# A helical minibinder against a DUF2237 domain-containing protein

The target is a DUF2237 domain-containing protein, and the binder is a minibinder of 71 residues.

Target sequence: MPFHPDPKINGLNVLGEPLASCCFSPITGYFRNGFCHTATTDLGQHTVCAEMTSEFLNFSQKVGNDLITPLPEHGFPGLQPGDFWCLCVTRWVEAYQNDMAPRVKLQACHQAVLAYVPLDLLMEYAV
Starting binder sequence: QLFDYNLDSPEAERFFEIIDKAAKNGGRLSRSEKRELLRLFNAVKEEYPGEMSEREMTEIMSSVIYLLGYQ

Structure prediction before any mutation:
Amino acid sequence: MPFHPDPKINGLNVLGEPLASCCFSPITGYFRNGFCHTATTDLGQHTVCAEMTSEFLNFSQKVGNDLITPLPEHGFPGLQPGDFWCLCVTRWVEAYQNDMAPRVKLQACHQAVLAYVPLDLLMEYAV
Amino acid sequence: QLFDYNLDSPEAERFFEIIDKAAKNGGRLSRSEKRELLRLFNAVKEEYPGEMSEREMTEIMSSVIYLLGYQ
Repeated sequence: MPFHPDPKINGLNVLGEPLASCCFSPITGYFRNGFCHTATTDLGQHTVCAEMTSEFLNFSQKVGNDLITPLPEHGFPGLQPGDFWCLCVTRWVEAYQNDMAPRVKLQACHQAVLAYVPLDLLMEYAV
Repeated sequence: QLFDYNLDSPEAERFFEIIDKAAKNGGRLSRSEKRELLRLFNAVKEEYPGEMSEREMTEIMSSVIYLLGYQ
């Protein structure tokens, strides 16, 4: 049975509010529960709820993060423009450094993002 | 160890060894290590029906996808 987060233990988003869901179709998140929850086992820090665009997906593939190709037997659906996905925080930072950062759903970005990216910067990319 | 496992298989031992090494190396694997990781993951999945909780298997799957460069 998939993990269902308890609202009291979901953690906070970057705004200091209860973390909102990111996306259920495709179902995203380190725990594949639709939320950008994280844990000490989450090496990638899948904490940024980002909106996929053609431009970002192509950039990401070019720099070695292929988000387009499905691996359905391993629970990765392949992404299309318009999908939201819990992106690894360092991949968001990489995109930002290359003027390719996608927009983000602030309410669904885990507060852990703030260790890498200040809130006022994230707000410039709000959906 | 990133994951606590109790599996008595050379494939499982090697699989988690690669993961633990990658965790200490910033999540980076060579191209050949990525191919080996994927092969071993497929073998581990076939050998361990019911030995791990659904949550543990999901975390391992997400970690494998991350290490393969789907981030």

Every structure here is a model, and every change in binding is a computer's forecast rather than something seen in an experiment.

## A23→Q + K45→R

What happens when A23, on the binder's first helix, becomes glutamine while K45, on its second, becomes arginine?

The pair is predicted to weaken binding severely, so the starting design remains the current lead. In that design, A23 rests against the target's L43, and the K45 side chain hydrogen-bonds to the backbone of the target's E73. With both swaps in place, the model finds no docked arrangement it trusts. Glutamine is larger and more polar than alanine, which may suit a spot beside a leucine poorly, but this round can't separate the two swaps.

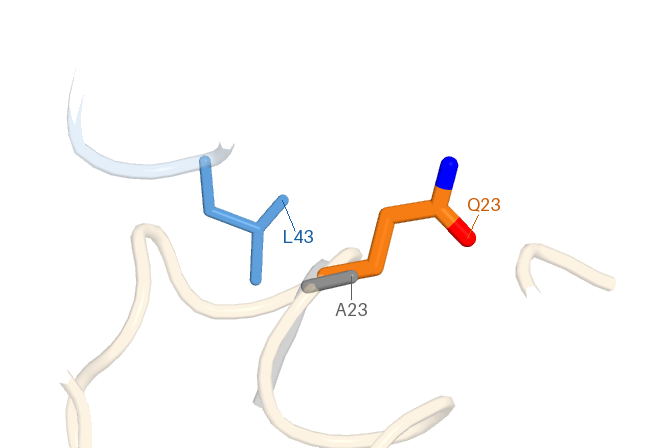
Close-up of A23→Q beside the target's L43, with the old side chain in gray, the new one in orange and the target in blue, the variant being laid onto the earlier design's pose. Each close-up shows one of several predicted models, with close polar atoms joined by dashes; a bond that most other predictions lack is treated as absent in the text.

## Y70→L

Y70 sits in the loop near the end of the binder. Can leucine take its place?

By the model, this variant is much less likely to bind, and the lead stays put. Y70 lies against the target's D66, L71 and F76; L70 keeps the first two and loses F76. Further off, K45 loses its bond to E73, E59 its bond to the target's Y30, and M61 its contact with G75, while Q71 gains a hydrogen bond to W85. The likely cost is the aromatic ring, which leucine lacks.

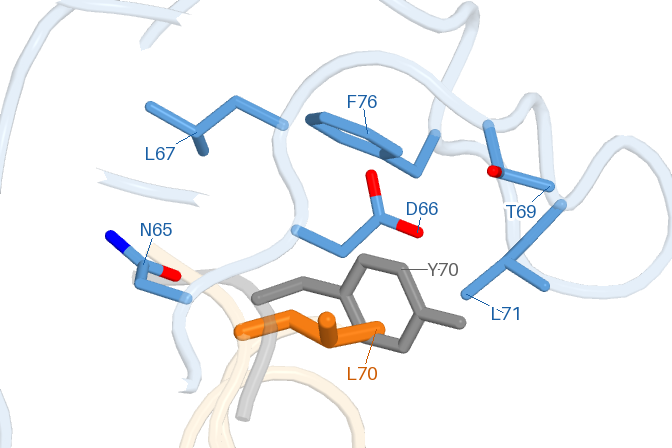
Close-up of Y70→L with the target's N65, D66, L67, T69, L71 and F76.

## N42→D + K45→R

Both positions are on the binder's second helix. Does it matter if N42 becomes aspartate and K45 becomes arginine?

Hardly: predicted binding is about the same, and the lead is not replaced. Residue 42 only grazes the target's H74, before and after. R45 makes the same side-chain hydrogen bond to the backbone of E73 that K45 made. Lysine and arginine are both long and positively charged, which probably explains why one can stand in for the other. The result also makes K45→R a less likely culprit in the first round, though it doesn't clear it.

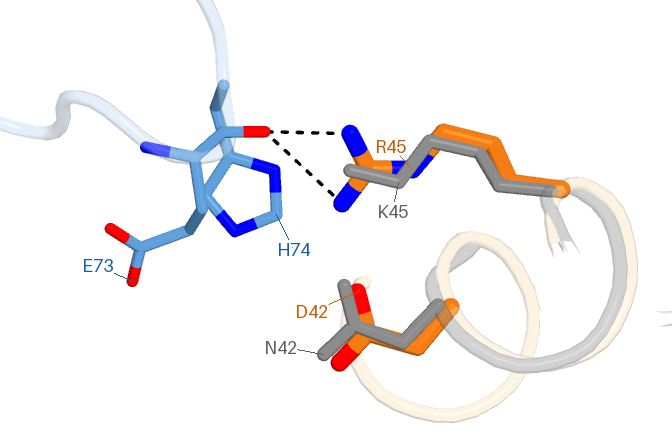
Close-up of K45→R and N42→D with the target's E73 and H74.

## S62→A

S62 is on the binder's third helix. What does removing its hydroxyl group do?

This single swap is predicted to impair binding badly, and the lead holds. S62 touches the target's Y30 and uses its side chain to hydrogen-bond to that residue's backbone. Alanine is nearly the same size but can't form such a bond, and the model no longer settles on a clear way to dock. Losing that one polar group is the plainest explanation.

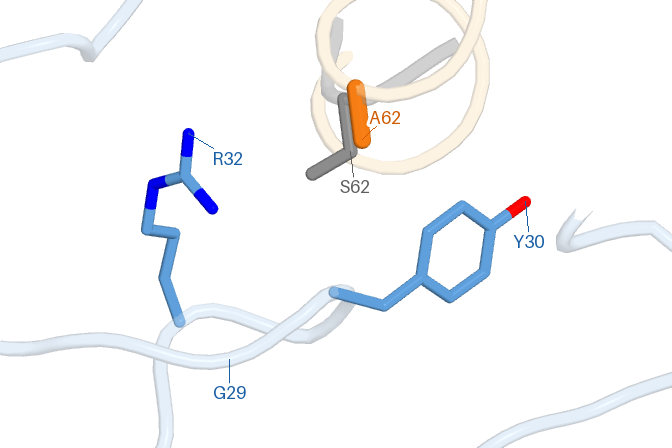
Close-up of S62→A with the target's G29, Y30 and R32.

## S63→N

One position along the same helix, S63 becomes asparagine. Does a longer polar side chain help or hurt here?

It is predicted to improve binding, and S63→N is carried forward into a new lead. S63 makes only slight contact with the target's Y30 and T41. N63 hydrogen-bonds to Y30 and to the backbones of T41 and L43, and lies against Y30 and L43. Some contacts elsewhere are lost, including A23 with L43 and Y70 with F76, while L67 now meets L43. Asparagine's extra reach and its amide group probably account for the gain.

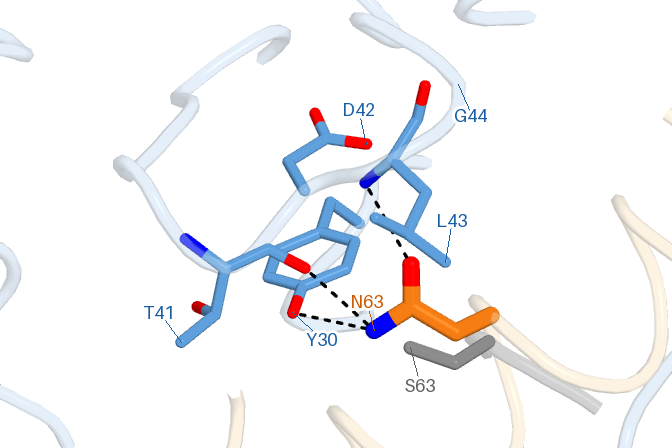
Close-up of S63→N with the target's Y30, T41, D42, L43 and G44.

## L2→V + F41→Y

L2 is in the binder's opening loop and F41 is on its second helix. What if they become valine and tyrosine together?

The double swap is more likely to bind, by the model, and both changes join the lead. Yet the direct contacts look the same: residue 2 still lies against the target's T41 and L43, and residue 41 against H74. The one listed difference is that A23 meets L43 again. Both swaps keep the hydrophobic or aromatic character of the original, which may be why they are tolerated, but the contacts don't explain the improvement or say which swap earns it.

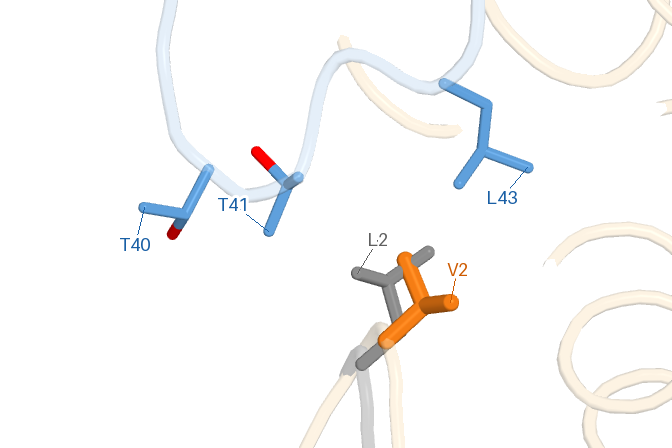
Close-up of L2→V with the target's T40, T41 and L43.

## Y66→Q

Y66 is on the third helix. Can glutamine do its job?

No, by the model's reckoning: binding is predicted to weaken drastically, and the lead is unchanged. Y66 nestles against the target's L43, G44 and C88. With Q66, the docked position becomes uncertain. Glutamine is polar and has no ring, so it probably can't replace the broad surface that tyrosine offers here.

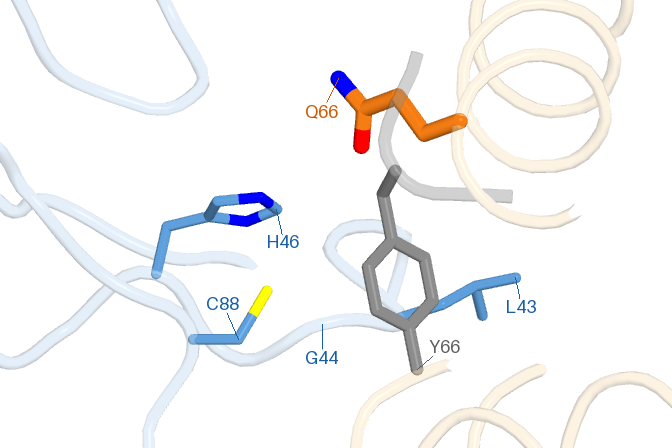
Close-up of Y66→Q with the target's L43, G44, H46 and C88.

## A43→I

A43, on the second helix, has no lasting contact with the target. Does a bigger hydrophobic residue there change anything?

Predicted binding stays about the same, so the lead doesn't change. I43 doesn't reach the target either. The only listed difference is that the neighboring L38 no longer touches H74, a loss that seems to cost little. A position facing away from the target would be expected to matter less.

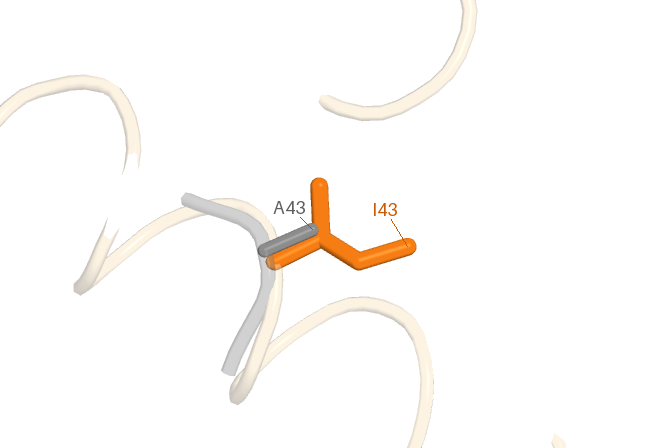
Close-up of A43→I, where no target residue is close enough to be drawn.

## Y70→L, on the newer lead

This swap has been tried before, but the lead now carries V2, Y41 and N63. Is the answer still the same?

This time the swap makes no real difference to predicted binding, and the lead keeps Y70. The tyrosine lies against the target's D66 and L71, and its backbone bonds to N65. L70 loses that bond and L71, but touches N65 and D66. Around it, G69 exchanges a backbone bond with D66 for one to R91, and Q71 picks up L67 and F76. These new contacts may offset the loss, so the value of Y70 appears to depend on the rest of the design.

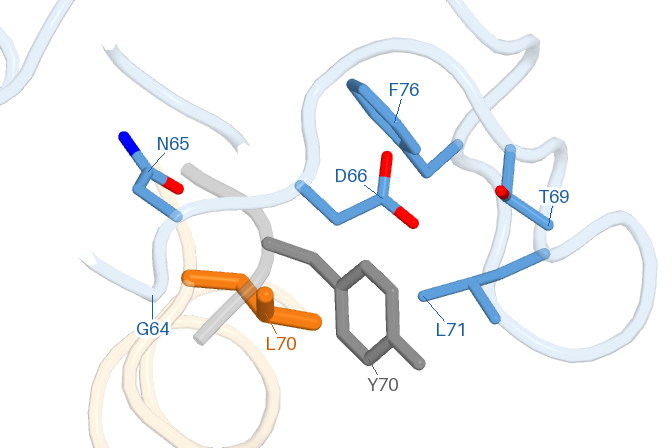
Close-up of Y70→L on the newer lead, with the target's G64, N65, D66, T69, L71 and F76.

## Y41→Q + N42→Q + N63→H + Y66→F

Here two swaps fall on the second helix and two on the third. Can the lead absorb all four?

The set is predicted to impair binding severely, and none of it is kept. Y41 lies against the target's H74, N63 holds Y30, T41 and L43, and Y66 covers L43, G44 and C88; N42 contributes almost nothing. The variant has no docked position the model is sure of. Histidine has a different shape and different hydrogen-bonding groups from asparagine, so the network around N63 may suffer, but four swaps at once leave the blame unassigned.

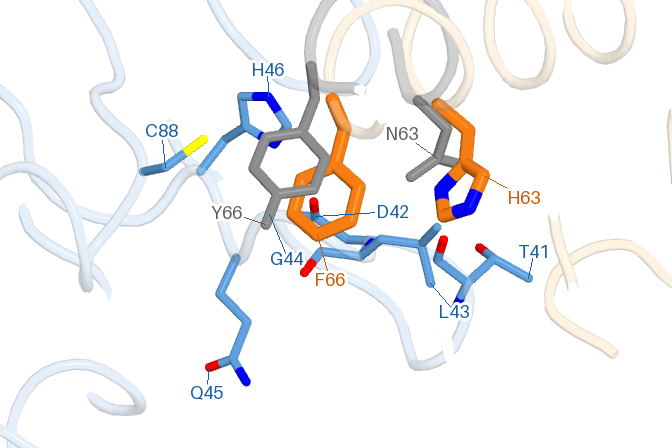
Close-up of N63→H and Y66→F with the target's T41, D42, L43, G44, Q45, H46 and C88, the variant being laid onto the earlier design's pose.

## R55→S + E59→D + L67→W + Q71→M

Three of these swaps are on the third helix, and Q71 is the binder's last residue. How does the combination fare?

It is much less likely to bind, by the model, and the lead survives. R55 lies along the target's F31; E59 hydrogen-bonds to Y30 and T41; L67 meets L43; Q71 bonds to H46 and W85. The model can't place the variant with confidence. Serine and aspartate are shorter than the residues they replace, and methionine lacks glutamine's amide, so several polar contacts are probably at risk together.

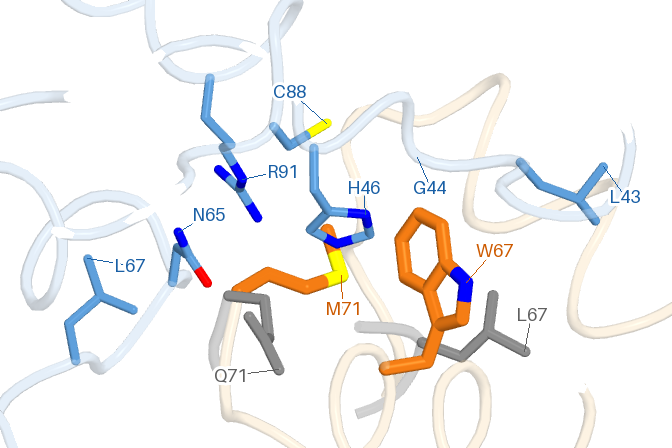
Close-up of Q71→M and L67→W with the target's L43, G44, H46, N65, L67, C88 and R91.

## F3→H + L38→K + N42→D + Q71→K

What if the opening loop, the second helix and the last residue all change, mostly toward polar or charged side chains?

Binding is predicted to weaken greatly, and the lead stays. Contact thins out across the interface: H3 loses the target's T41, K38 only brushes H74, and D42 loses even its faint touch there. K71 no longer reaches H46 and W85, though its backbone still bonds to N65. Trading hydrophobic F3 and L38 for more polar residues probably hurts, but no single swap can be singled out.

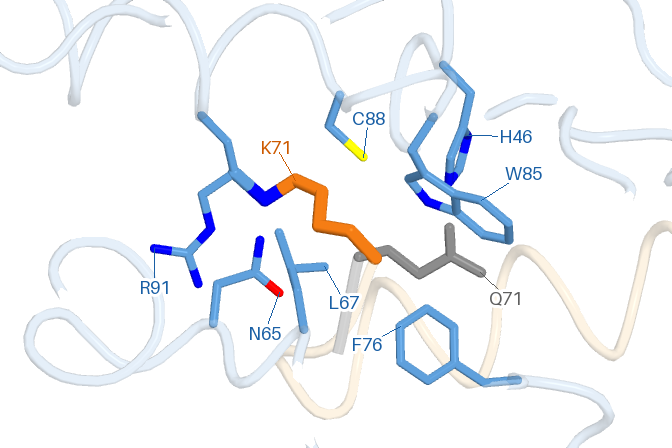
Close-up of Q71→K with the target's H46, N65, L67, F76, W85, C88 and R91.

## F3→Y + R55→H

Can the binder's F3 take on a hydroxyl group while R55, on the third helix, becomes histidine?

The pair is predicted to impair binding heavily, and neither swap is adopted. The binder's F3 lies against the target's T41, while Y3 only skims T41 and Y30. R55 rests on the target's F31, whereas H55 moves to the target's own F3. Histidine is shorter than arginine and usually carries less positive charge, which may weaken its hold, but Y3 could be equally to blame.

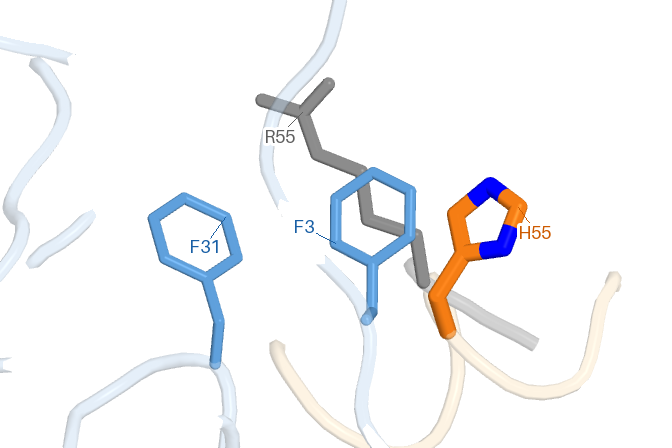
Close-up of R55→H with the target's F3 and F31.

## V2→F + A23→W

Both V2 and A23 touch the target's L43. Would large aromatic residues fill this area better?

The model says much worse: the double swap is far less likely to bind, and the lead keeps its smaller residues. Oddly, the listed partners don't change. F2 still meets T41 and L43, and W23 still meets L43. The contacts therefore don't explain the drop; crowding by two much bulkier side chains is a reasonable guess.

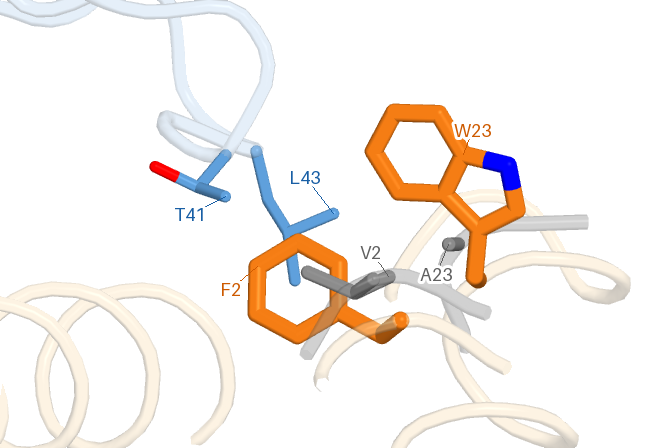
Close-up of V2→F and A23→W with the target's T41 and L43.

## A43→I + K45→R + I65→L + L67→I

Two swaps on the second helix meet two on the third, all between residues of similar character. Does such gentle reshuffling matter?

It is predicted to strengthen binding, and all four swaps enter the lead. R45 hydrogen-bonds to the backbone of E73, which K45 only grazes in the previous lead. Against that, L65 and I67 touch the target more lightly than their predecessors, and Q71 loses its bond to W85. The regained bond may help, but A43→I alone changed little earlier, as did K45→R alongside N42→D, so the credit belongs to the group.

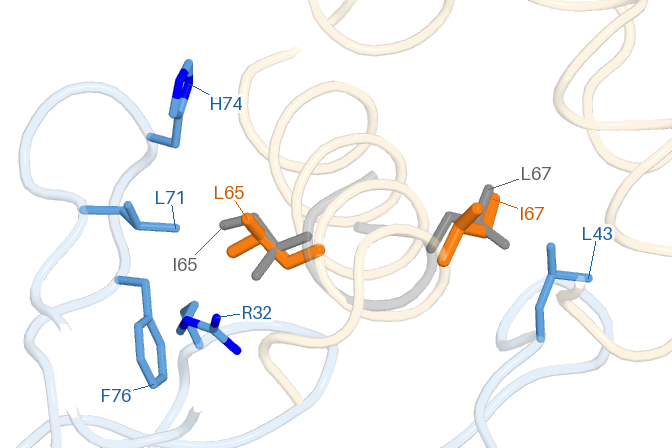
Close-up of I65→L and L67→I with the target's R32, L43, L71, H74 and F76.

## T58→N + Y70→L

Y70→L returns, now joined by T58→N on the third helix. Does the partner tip the balance?

The pair is predicted to weaken binding, though less drastically than many earlier failures, and the lead is retained. N58 keeps the target's F31 and R32 and adds a side-chain bond to the backbone of F31; S62 also gains a bond to R32. Meanwhile, L70 keeps L71 but gives up D66 and the backbone bond to N65. The lost contacts near the loop may outweigh the new ones, but the round doesn't show which swap is responsible.

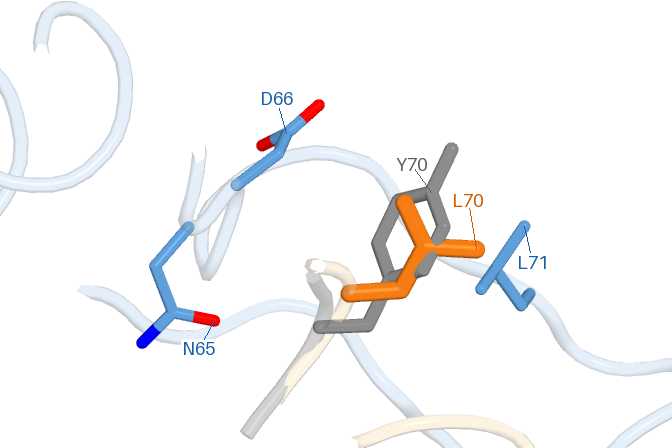
Close-up of Y70→L, made together with T58→N, with the target's N65, D66 and L71.

## F3→Q

F3 has changed only in company so far. What does glutamine do there by itself?

Predicted binding gets worse, and F3 stays in the lead. Q3 still lies against the target's T41, but the neighboring V2 lets go of both T41 and L43. Replacing a hydrophobic ring with a polar chain probably loosens this end of the binder.

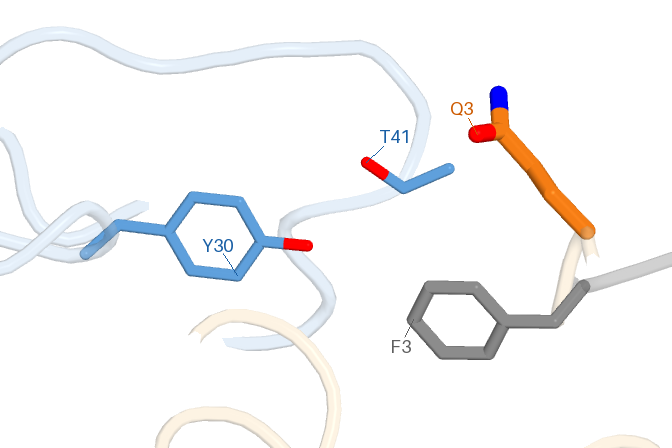
Close-up of F3→Q with the target's Y30 and T41.

## V2→N + R45→K + G69→Y + Q71→Y

Finally, four swaps touch the opening loop, the second helix and the closing loop. Can new tyrosines make up for what is displaced?

Not according to the model, which predicts a severe loss of binding; the lead stands. Y71 gathers new contacts with the target's D66, L67, L71 and F76, and Y69 meets L71. But N2 and K45 lose their contacts, G69's backbone bond to D66 disappears, and so do Y70's contacts with N65 and D66. Two bulky rings may disturb the loop, though the swaps can't be judged separately.

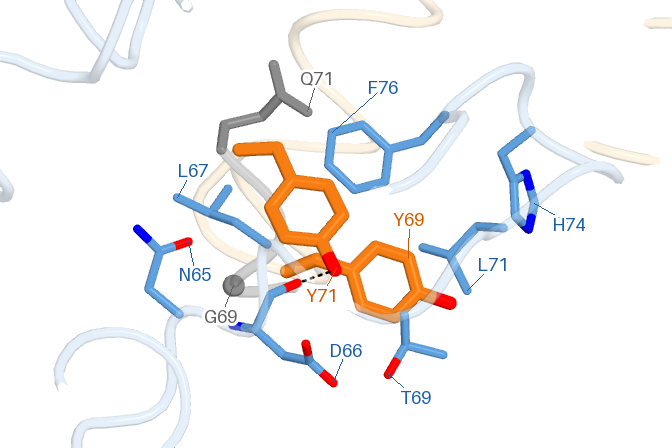
Close-up of Q71→Y and G69→Y with the target's N65, D66, L67, T69, L71, H74 and F76.

## The design that remains

The overall best is the lead formed by the A43→I + K45→R + I65→L + L67→I round, which also carries S63→N, L2→V and F41→Y. It is predicted to be far more likely to bind than the starting design.

Final binder sequence: QVFDYNLDSPEAERFFEIIDKAAKNGGRLSRSEKRELLRLYNIVREEYPGEMSEREMTEIMSNVLYILGYQ

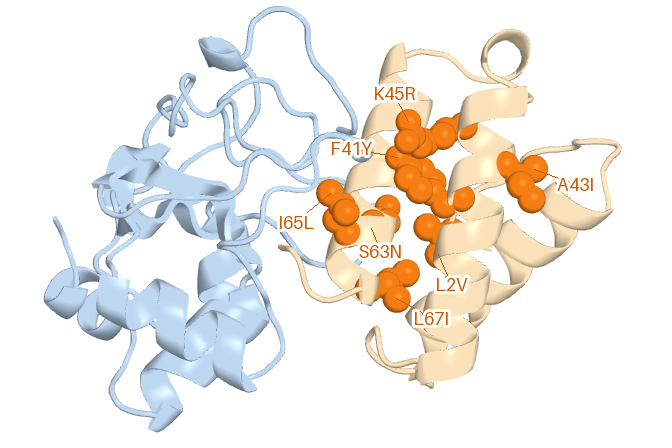
The whole final complex, with the target in pale blue, the binder in pale orange and the side chains that differ from the start as orange spheres.

## What this target wants from a binder

The predictions favor a third helix that combines precise polar contacts with a tyrosine. The clearest evidence comes from single swaps: serine at 62, to bond with the backbone of Y30; asparagine at 63, to hold Y30, T41 and L43; and tyrosine at 66, to cover L43, G44 and C88. R55, T58 and E59 also make contacts worth keeping, but they were changed only in groups.

Near T41 and L43, the model favors modest hydrophobic residues at 2 and phenylalanine at 3. Glutamine at 3 is harmful even alone. Small alanine looks safest at 23, since glutamine and tryptophan there both appear in failed pairs.

On the second helix, an aromatic residue at 41 suits H74, and a long, positively charged one at 45 can reach the backbone of E73. Positions 42 and 43 seem more forgiving.

In the closing loop, G69 and Q71 are best left alone, with the caution that their replacements always came in groups. Y70 is the safer choice over leucine, whose predicted effect ranges from negligible to severe depending on the surrounding design.

What to avoid, then, is removing a polar group that holds the target's backbone, putting polar chains where hydrophobic ones rest, and assuming that more contacts or bigger side chains mean better binding.